An exposed strand edge poses a double problem: a binder must pair with its backbone while accommodating the side chains around it. On this galectin domain-containing protein from Bacillaceae, those include a lysine, a cluster of acids and two hydrophobic patches. All structures and binding outcomes here were computed, and none was measured.

Target sequence: MIKNVELITNEIQDFSLINIKLITGFFVSFYKEFEENKSLLEIDFVIEGENGNKFLANFHFHNPQNIRYESGGPYHQISIKIQDIEDIGWENKRYEVIDFEGDTLQFYCSDIEVMSIKGTIYSI

Starting nanobody, numbered sequentially along its chain: QVQLQESGGGLVQPGGSLRLSCAASGFTFSEAYMYWVRQAPEKGLEWVSTINPGGDSTYYKDSVKGRFTVSRDNAKNTLYLQMNSLKPEDAAQYYCAAGVAGKYQIKLYRGQGTQVTVSS

Predicted structure:
Amino acid sequence: MIKNVELITNEIQDFSLINIKLITGFFVSFYKEFEENKSLLEIDFVIEGENGNKFLANFHFHNPQNIRYESGGPYHQISIKIQDIEDIGWENKRYEVIDFEGDTLQFYCSDIEVMSIKGTIYSI
Amino acid sequence: QVQLQESGGGLVQPGGSLRLSCAASGFTFSEAYMYWVRQAPEKGLEWVSTINPGGDSTYYKDSVKGRFTVSRDNAKNTLYLQMNSLKPEDAAQYYCAAGVAGKYQIKLYRGQGTQVTVSS
Repeated sequence: MIKNVELITNEIQDFSLINIKLITGFFVSFYKEFEENKSLLEIDFVIEGENGNKFLANFHFHNPQNIRYESGGPYHQISIKIQDIEDIGWENKRYEVIDFEGDTLQFYCSDIEVMSIKGTIYSI
Repeated sequence: QVQLQESGGGLVQPGGSLRLSCAASGFTFSEAYMYWVRQAPEKGLEWVSTINPGGDSTYYKDSVKGRFTVSRDNAKNTLYLQMNSLKPEDAAQYYCAAGVAGKYQIKLYRGQGTQVTVSS
């Protein structure tokens, strides 16, 4: 599941992934924790709420693998789908995150977490 | 609970044919994307085929196109894979998989599989 999704649902009651419209930030980092090599993909999404309200949400995708990202221009429109593939049995790949309309983003990760949300006037 | 039971595997000579079946229960079969995946010894899981809920859109890994046909019978909650012109590289444990929609994600479930052996 998406951890801390209530940060979003407190602002957008009927939130679904179709509300995610744009990527405005994309950052990969590498670190060690308890002598294990780990990585993190942070994505800032513009999320459209009801009545045209816009929000900026920071997501953490833990231990991303096989990141494929194709961008162009100053904005990146996105249509996110998440597949929970834990039961498929691929090592260290619980979630597959996909741009299902444009095929401009695909990666696997172990966990998905919402870190923050704030209102924005960002235009779509 | 989601249950997927594969059957129809076996031993076949190169160039031969097999038809795999997958009996499904515990979810709305007619609304789910269905998949075939396989795993050969010492290899990772490999996607083979996808079929949409209606059964009118099918997708295949390039190496099986023209030889394999995925189909479904929504009245019987059954997925099929017709495998023709089998090659030694097709030998694997074949698994049926189902994408069941959750609130924020699609949960993929996999069966226990059926063995396909192609003897040379």

The nanobody's CDR3 loop lay along the strand, with I106 and L108 forming backbone hydrogen bonds to it at target I82 and D84. At one end, binder Y104 met a hydrophobic patch around the target's N-terminus. At the other, framework residues L45 and R110 rested against target I88.

## Design 1: Q105->R, L108->M

Q105 touched target I82 and hydrogen-bonded to D84, while L108 lay against target Q83, I85 and I88. The double mutant was predicted to bind far worse. It could not be placed reliably on the target, and neither mutation could be singled out.

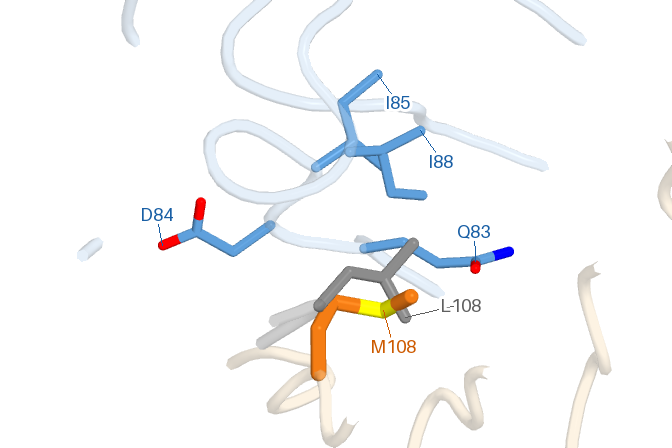
L108->M near target Q83, D84, I85 and I88, with the old side chain gray, the new one orange and target residues blue. Dashes in these pictures mark polar contacts in a single prediction; a bond that most other predictions lack is treated as absent in the text.

## Design 2: Y33->D, I106->T

Y33, in CDR1, had no steady partner, and the I106 side chain leaned on target K81. The modelled interaction got stronger, making this the running best. D33 formed a salt bridge with K81, while T106 kept only the backbone bonds. The charge pair probably helped, although the mutations were not separated.

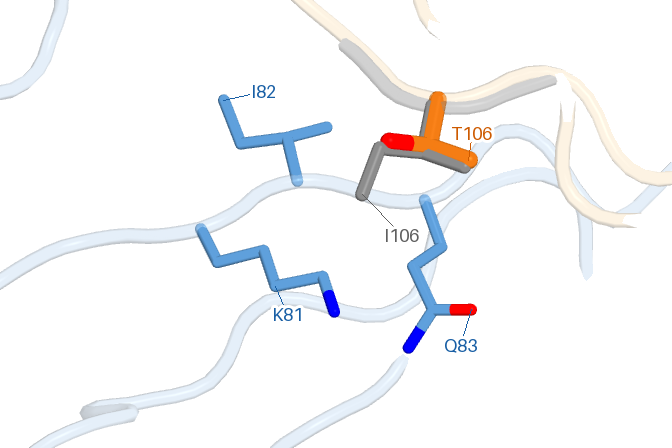
I106->T beside target K81, I82 and Q83.

## Design 3: Y104->Q, T106->Y, K107->R

Y104 covered target I2, V5 and F15, T106 paired with the strand, and K107 formed salt bridges with target D84 and D87. Predicted binding fell far below the running best. No dependable binding geometry emerged; losing the ring at 104 was one possible cause.

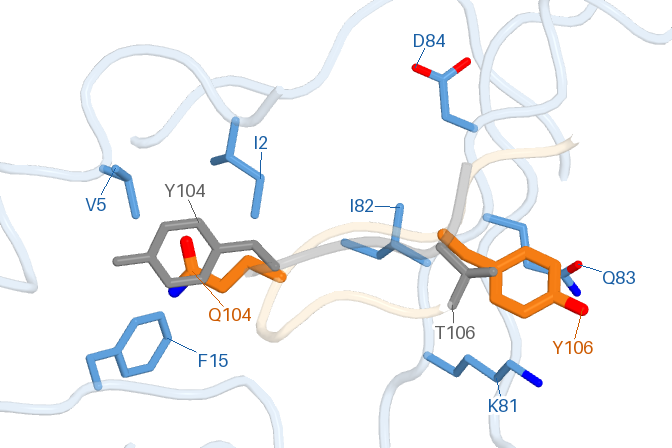
T106->Y and Y104->Q, overlaid on the earlier pose, near target I2, V5, F15 and K81 to D84.

## Design 4: T106->H

T106 held target I82 and D84 through its backbone alone. With histidine, the modelled interaction became much weaker. H106 kept those bonds and added contact with target K81 and Q83. Its ring may have suited the paired strand less well than threonine, whose branched beta carbon favors an extended backbone.

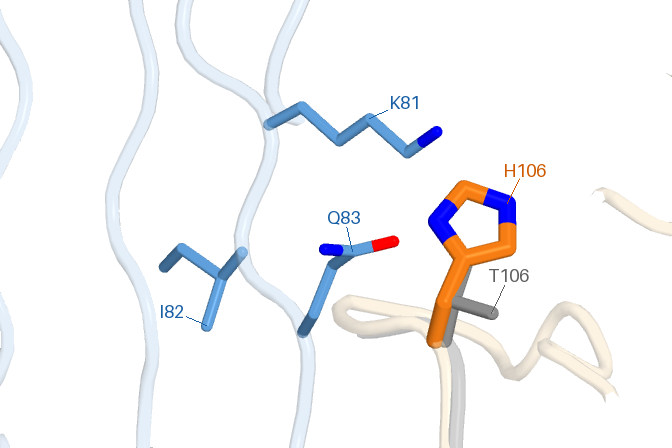
T106->H beside target K81, I82 and Q83.

## Design 5: K107->Q, Y109->R

K107 paired with target D84 and D87, while Y109 only grazed target D87 and I88. This design was predicted to bind far worse, and its placement was uncertain. A positive charge at 109 apparently could not make up for losing both the lysine and the tyrosine.

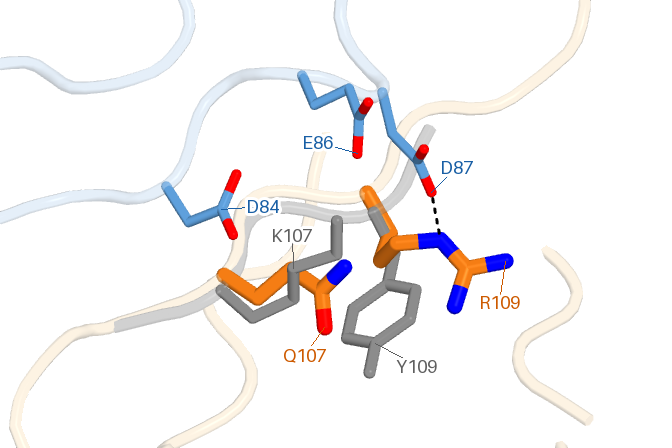
K107->Q and Y109->R near target D84, E86 and D87.

## Design 6: Q105->L, L108->I

In the running best, Q105 touched target I82 and hydrogen-bonded to the M1 backbone; L108 met target Q83, I85 and I88. Predicted binding was essentially unchanged, and neither mutation was kept. L105 contacted target M1, I2, I82 and Y95, and I108 retained leucine's partners. Binder Y104 lost target I2, perhaps offsetting the new packing.

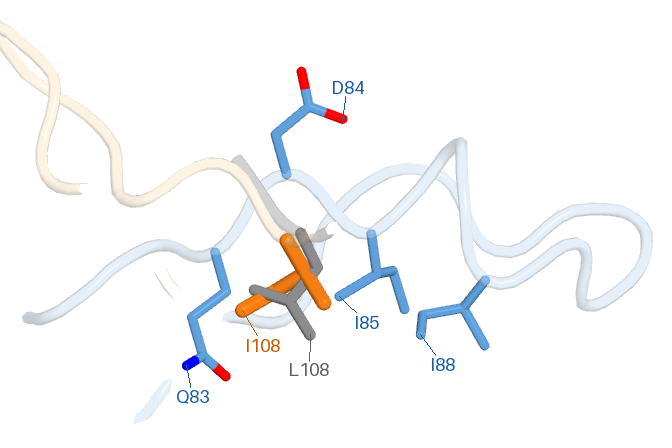
L108->I among target Q83, D84, I85 and I88.

## Design 7: T106->Q

Threonine, bonded to the target strand only by its backbone, gave way to glutamine. The modelled interaction weakened. Q106 preserved the pairing and gained packing and a hydrogen bond with target Q83, but these may not have repaid the cost of ordering a flexible chain without beta branching.

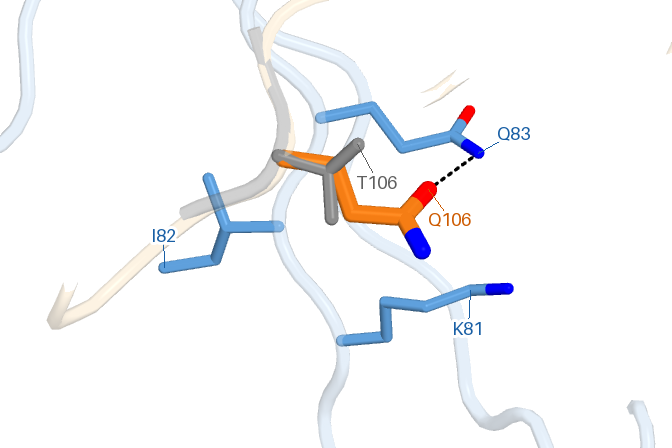
T106->Q beside target K81, I82 and Q83.

## Design 8: D33->N, L108->I

D33 supplied the salt bridge to target K81, and L108 sat against target Q83, I85 and I88. Predicted binding was far worse. N33 had no steady contact, I108 kept leucine's partners, and binder L45 lost its packing against target W90. The missing charge was a likely cause, though I108 may have contributed.

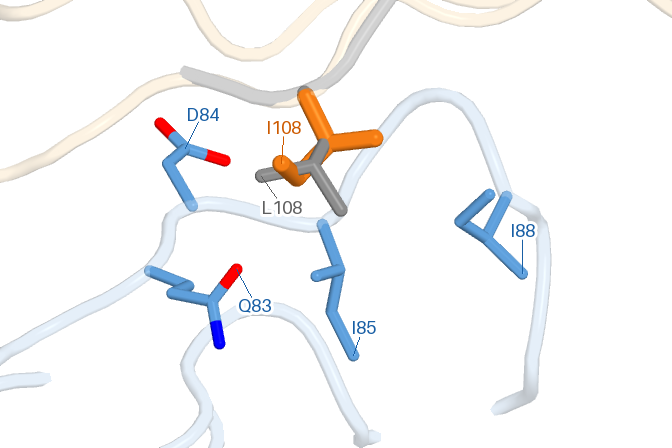
L108->I near target Q83, D84, I85 and I88.

## Design 9: Q105->L, K107->N, Y109->H

Q105 had met target M1 and I82, K107 the acids D84 and D87, and Y109 the fringe of D87 and I88. The modelled interaction weakened greatly, leaving no trustworthy arrangement to inspect. As in design 5, both 107 and 109 had changed, so the lost charge was only one suspect.

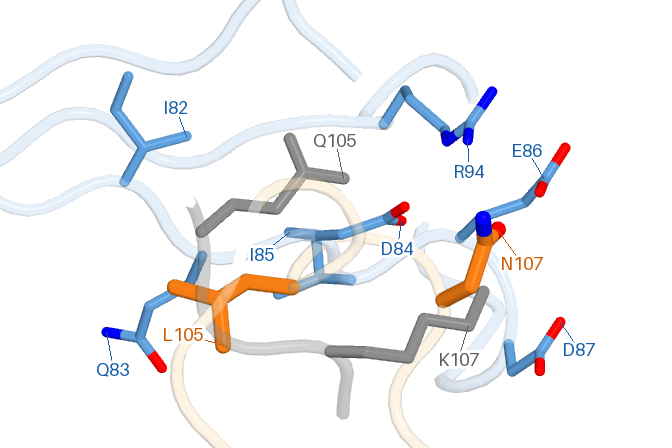
Q105->L and K107->N, overlaid on the earlier pose, near target I82 to D87 and R94.

## Design 10: S57->T

S57, in CDR2, made no lasting contact with the target. Predicted binding stayed level, and serine was retained. T57 also lacked a partner, so its extra methyl group presumably had little to act on.

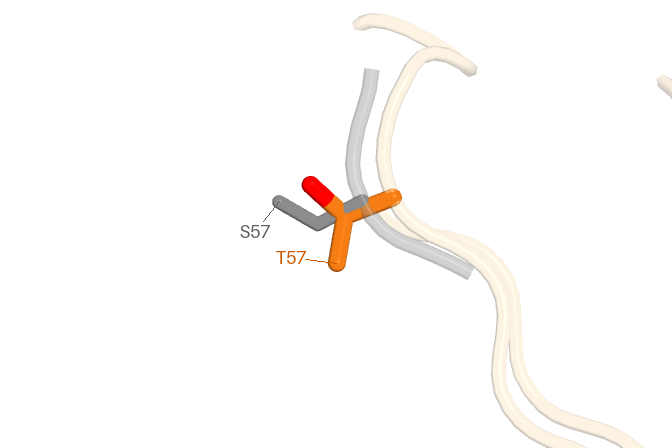
S57->T, with no target residue close enough to draw.

## Design 11: Y104->H, Q105->G, T106->V

Y104 rested on target I2, V5 and F15, Q105 reached target M1 and I82, and T106 paired with the strand. The triple mutant was predicted to bind much worse. Its contacts could not be assigned reliably, but a more polar ring beside a flexible glycine could have loosened this end of CDR3.

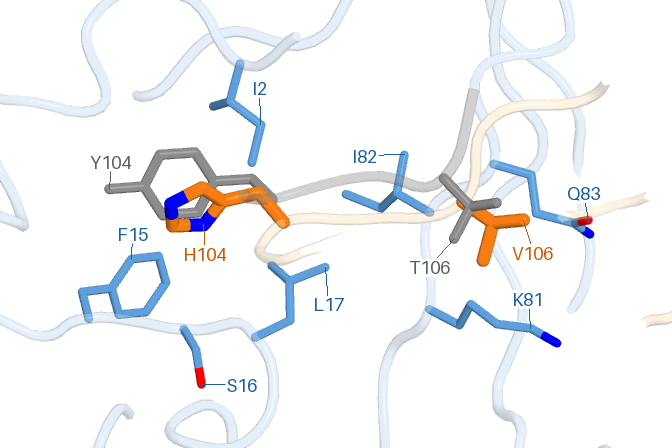
T106->V and Y104->H near target I2, F15 to L17 and K81 to Q83.

## Design 12: A97->L, Q105->Y

Binder A97 brushed target I88, and Q105 contacted target M1 and I82. The larger side chains gave a weaker modelled interaction. L97 pressed against I88, while Y105 kept the M1 hydrogen bond and touched M1, I82 and D84. However, binder L45 lost its backbone bond to target W90, and L108 lost target Q83, suggesting that the bulk shifted the interface.

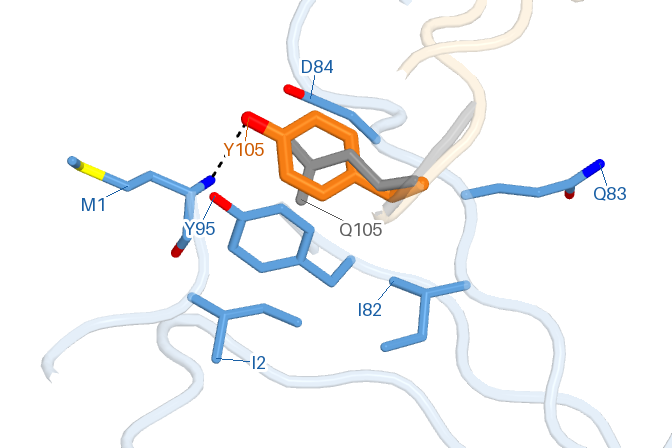
Q105->Y near target M1, I2, I82 to D84 and Y95.

## Design 13: T106->V

T106, paired with target I82 and D84, exchanged its hydroxyl for a methyl group. The design was predicted to bind about equally well, so threonine stayed. V106 kept the backbone bonds and touched target Q83. Alongside histidine and glutamine, this suggested that a compact, beta-branched shape mattered more than polarity.

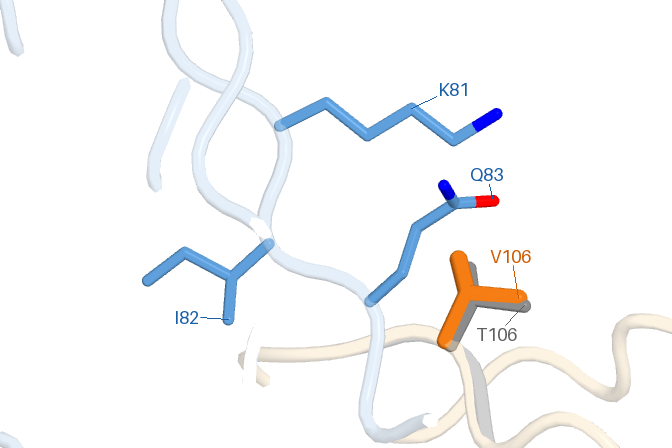
T106->V beside target K81, I82 and Q83.

## Design 14: Y109->N

Y109 made only glancing contact with target D87 and I88. Predicted binding became far worse. N109 still skimmed D87, but the bridge between binder D33 and target K81 disappeared. Local contacts did not explain so large an effect; tyrosine may have supported the loop's conformation.

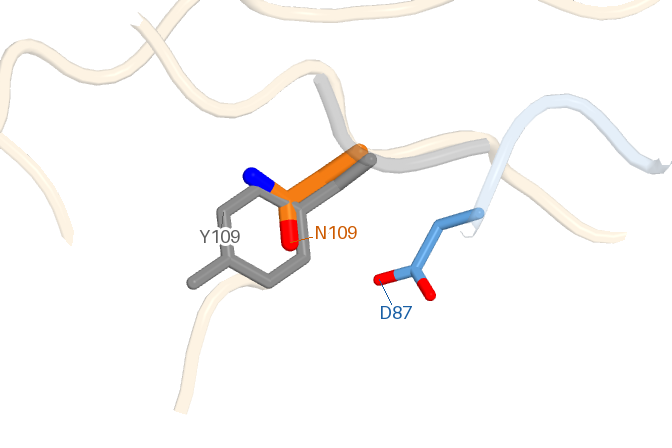
Y109->N near target D87.

## Design 15: A101->P, Q105->I, L108->I

A101 had no steady target contact, Q105 met target M1 and I82, and L108 lay on target Q83, I85 and I88. This combination was predicted to bind better and became the running best. I105 nestled among target M1, I2, I82, Q83, D84 and Y95, I108 added packing against D84, and P101 remained unengaged. Hydrophobic burial at 105 or loop stiffening by proline could have helped, but neither was isolated.

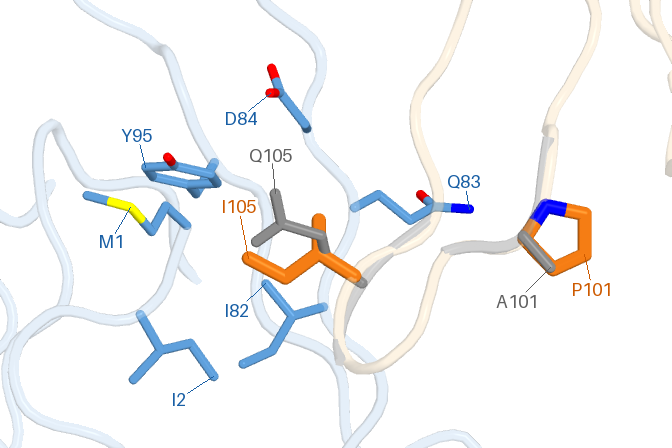
Q105->I and A101->P, with target M1, I2, I82 to D84 and Y95.

## Design 16: I108->L

I108 touched target Q83, D84, I85 and I88. Restoring leucine strengthened the modelled interaction, and the mutation was carried forward. L108 kept the backbone bond to D84 but no longer packed against it, and binder K107 lost a salt bridge to target E86. The contacts thus did not explain the gain; leucine's shape may simply have fitted with less strain.

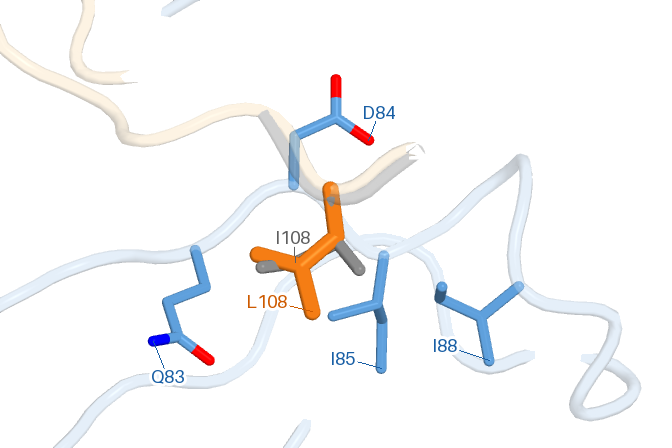
I108->L among target Q83, D84, I85 and I88.

## Design 17: D33->E, P53->A, L108->I

D33 paired with target K81, P53 had no steady partner, and L108 touched target Q83, I85 and I88. The result was predicted to bind worse. E33 scarcely engaged K81 and A53 remained free, while I108 packed against target D84 and binder K107 regained target E86. Isoleucine probably carried a cost again, and glutamate may have been too long for the K81 bridge.

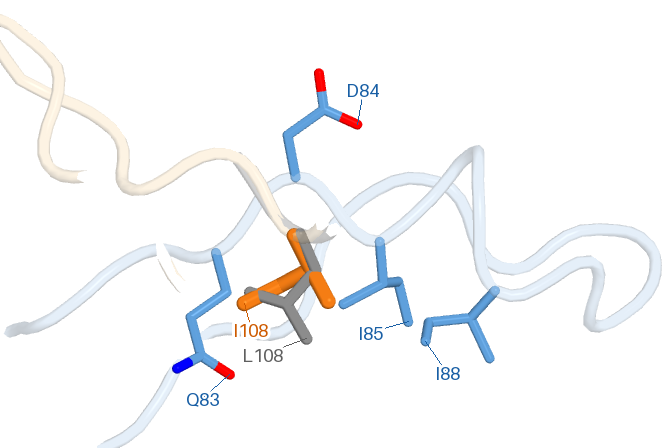
L108->I beside target Q83, D84, I85 and I88.

## Design 18: Y104->D

Y104 spread its ring over target I2, V5 and F15. Aspartate made the modelled interaction far weaker, with no reliable placement of the nanobody. A small, charged side chain was probably unable to cover this hydrophobic patch and costly to strip of water.

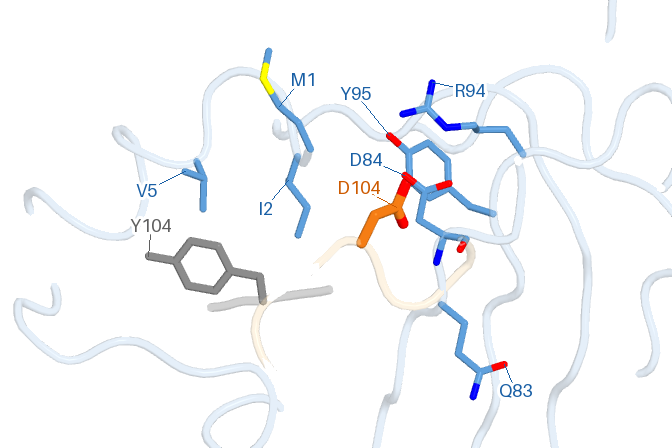
Y104->D, overlaid on the earlier pose, near target M1, I2, V5, Q83, D84, R94 and Y95.

## What the predictions favored

Design 16 was the best overall and was predicted to bind far better than the start. It carried Y33->D, A101->P, Q105->I and I106->T.

Final sequence: QVQLQESGGGLVQPGGSLRLSCAASGFTFSEADMYWVRQAPEKGLEWVSTINPGGDSTYYKDSVKGRFTVSRDNAKNTLYLQMNSLKPEDAAQYYCAAGVPGKYITKLYRGQGTQVTVSS

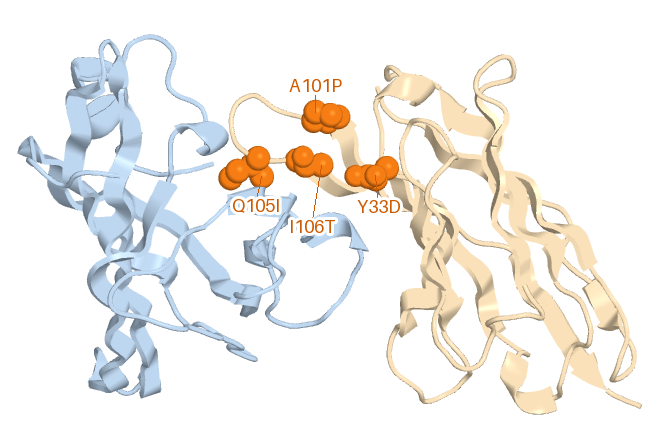
The final complex, with the target pale blue, the binder pale orange and side chains differing from the start as orange spheres.

The predictions favored a CDR3 that paired its backbone with target I82 and D84. Along it, they preferred tyrosine at 104 for the hydrophobic patch, compact threonine or valine at 106, and leucine over isoleucine at 108. The best design also placed isoleucine at 105, lysine at 107 against target D84 and D87, and aspartate at 33 opposite target K81, although these positions were only varied alongside others. Binder Y35 hydrogen-bonded to target Q83, framework L45 and R110 held target I88, and L45 also reached target W90.

The predictions disfavored aspartate at 104, histidine or glutamine at 106, and designs that removed the charge at 33 or 107. They also favored keeping binder Y109 despite its slight contact, and gave no reason to add bulk merely to touch more of the target.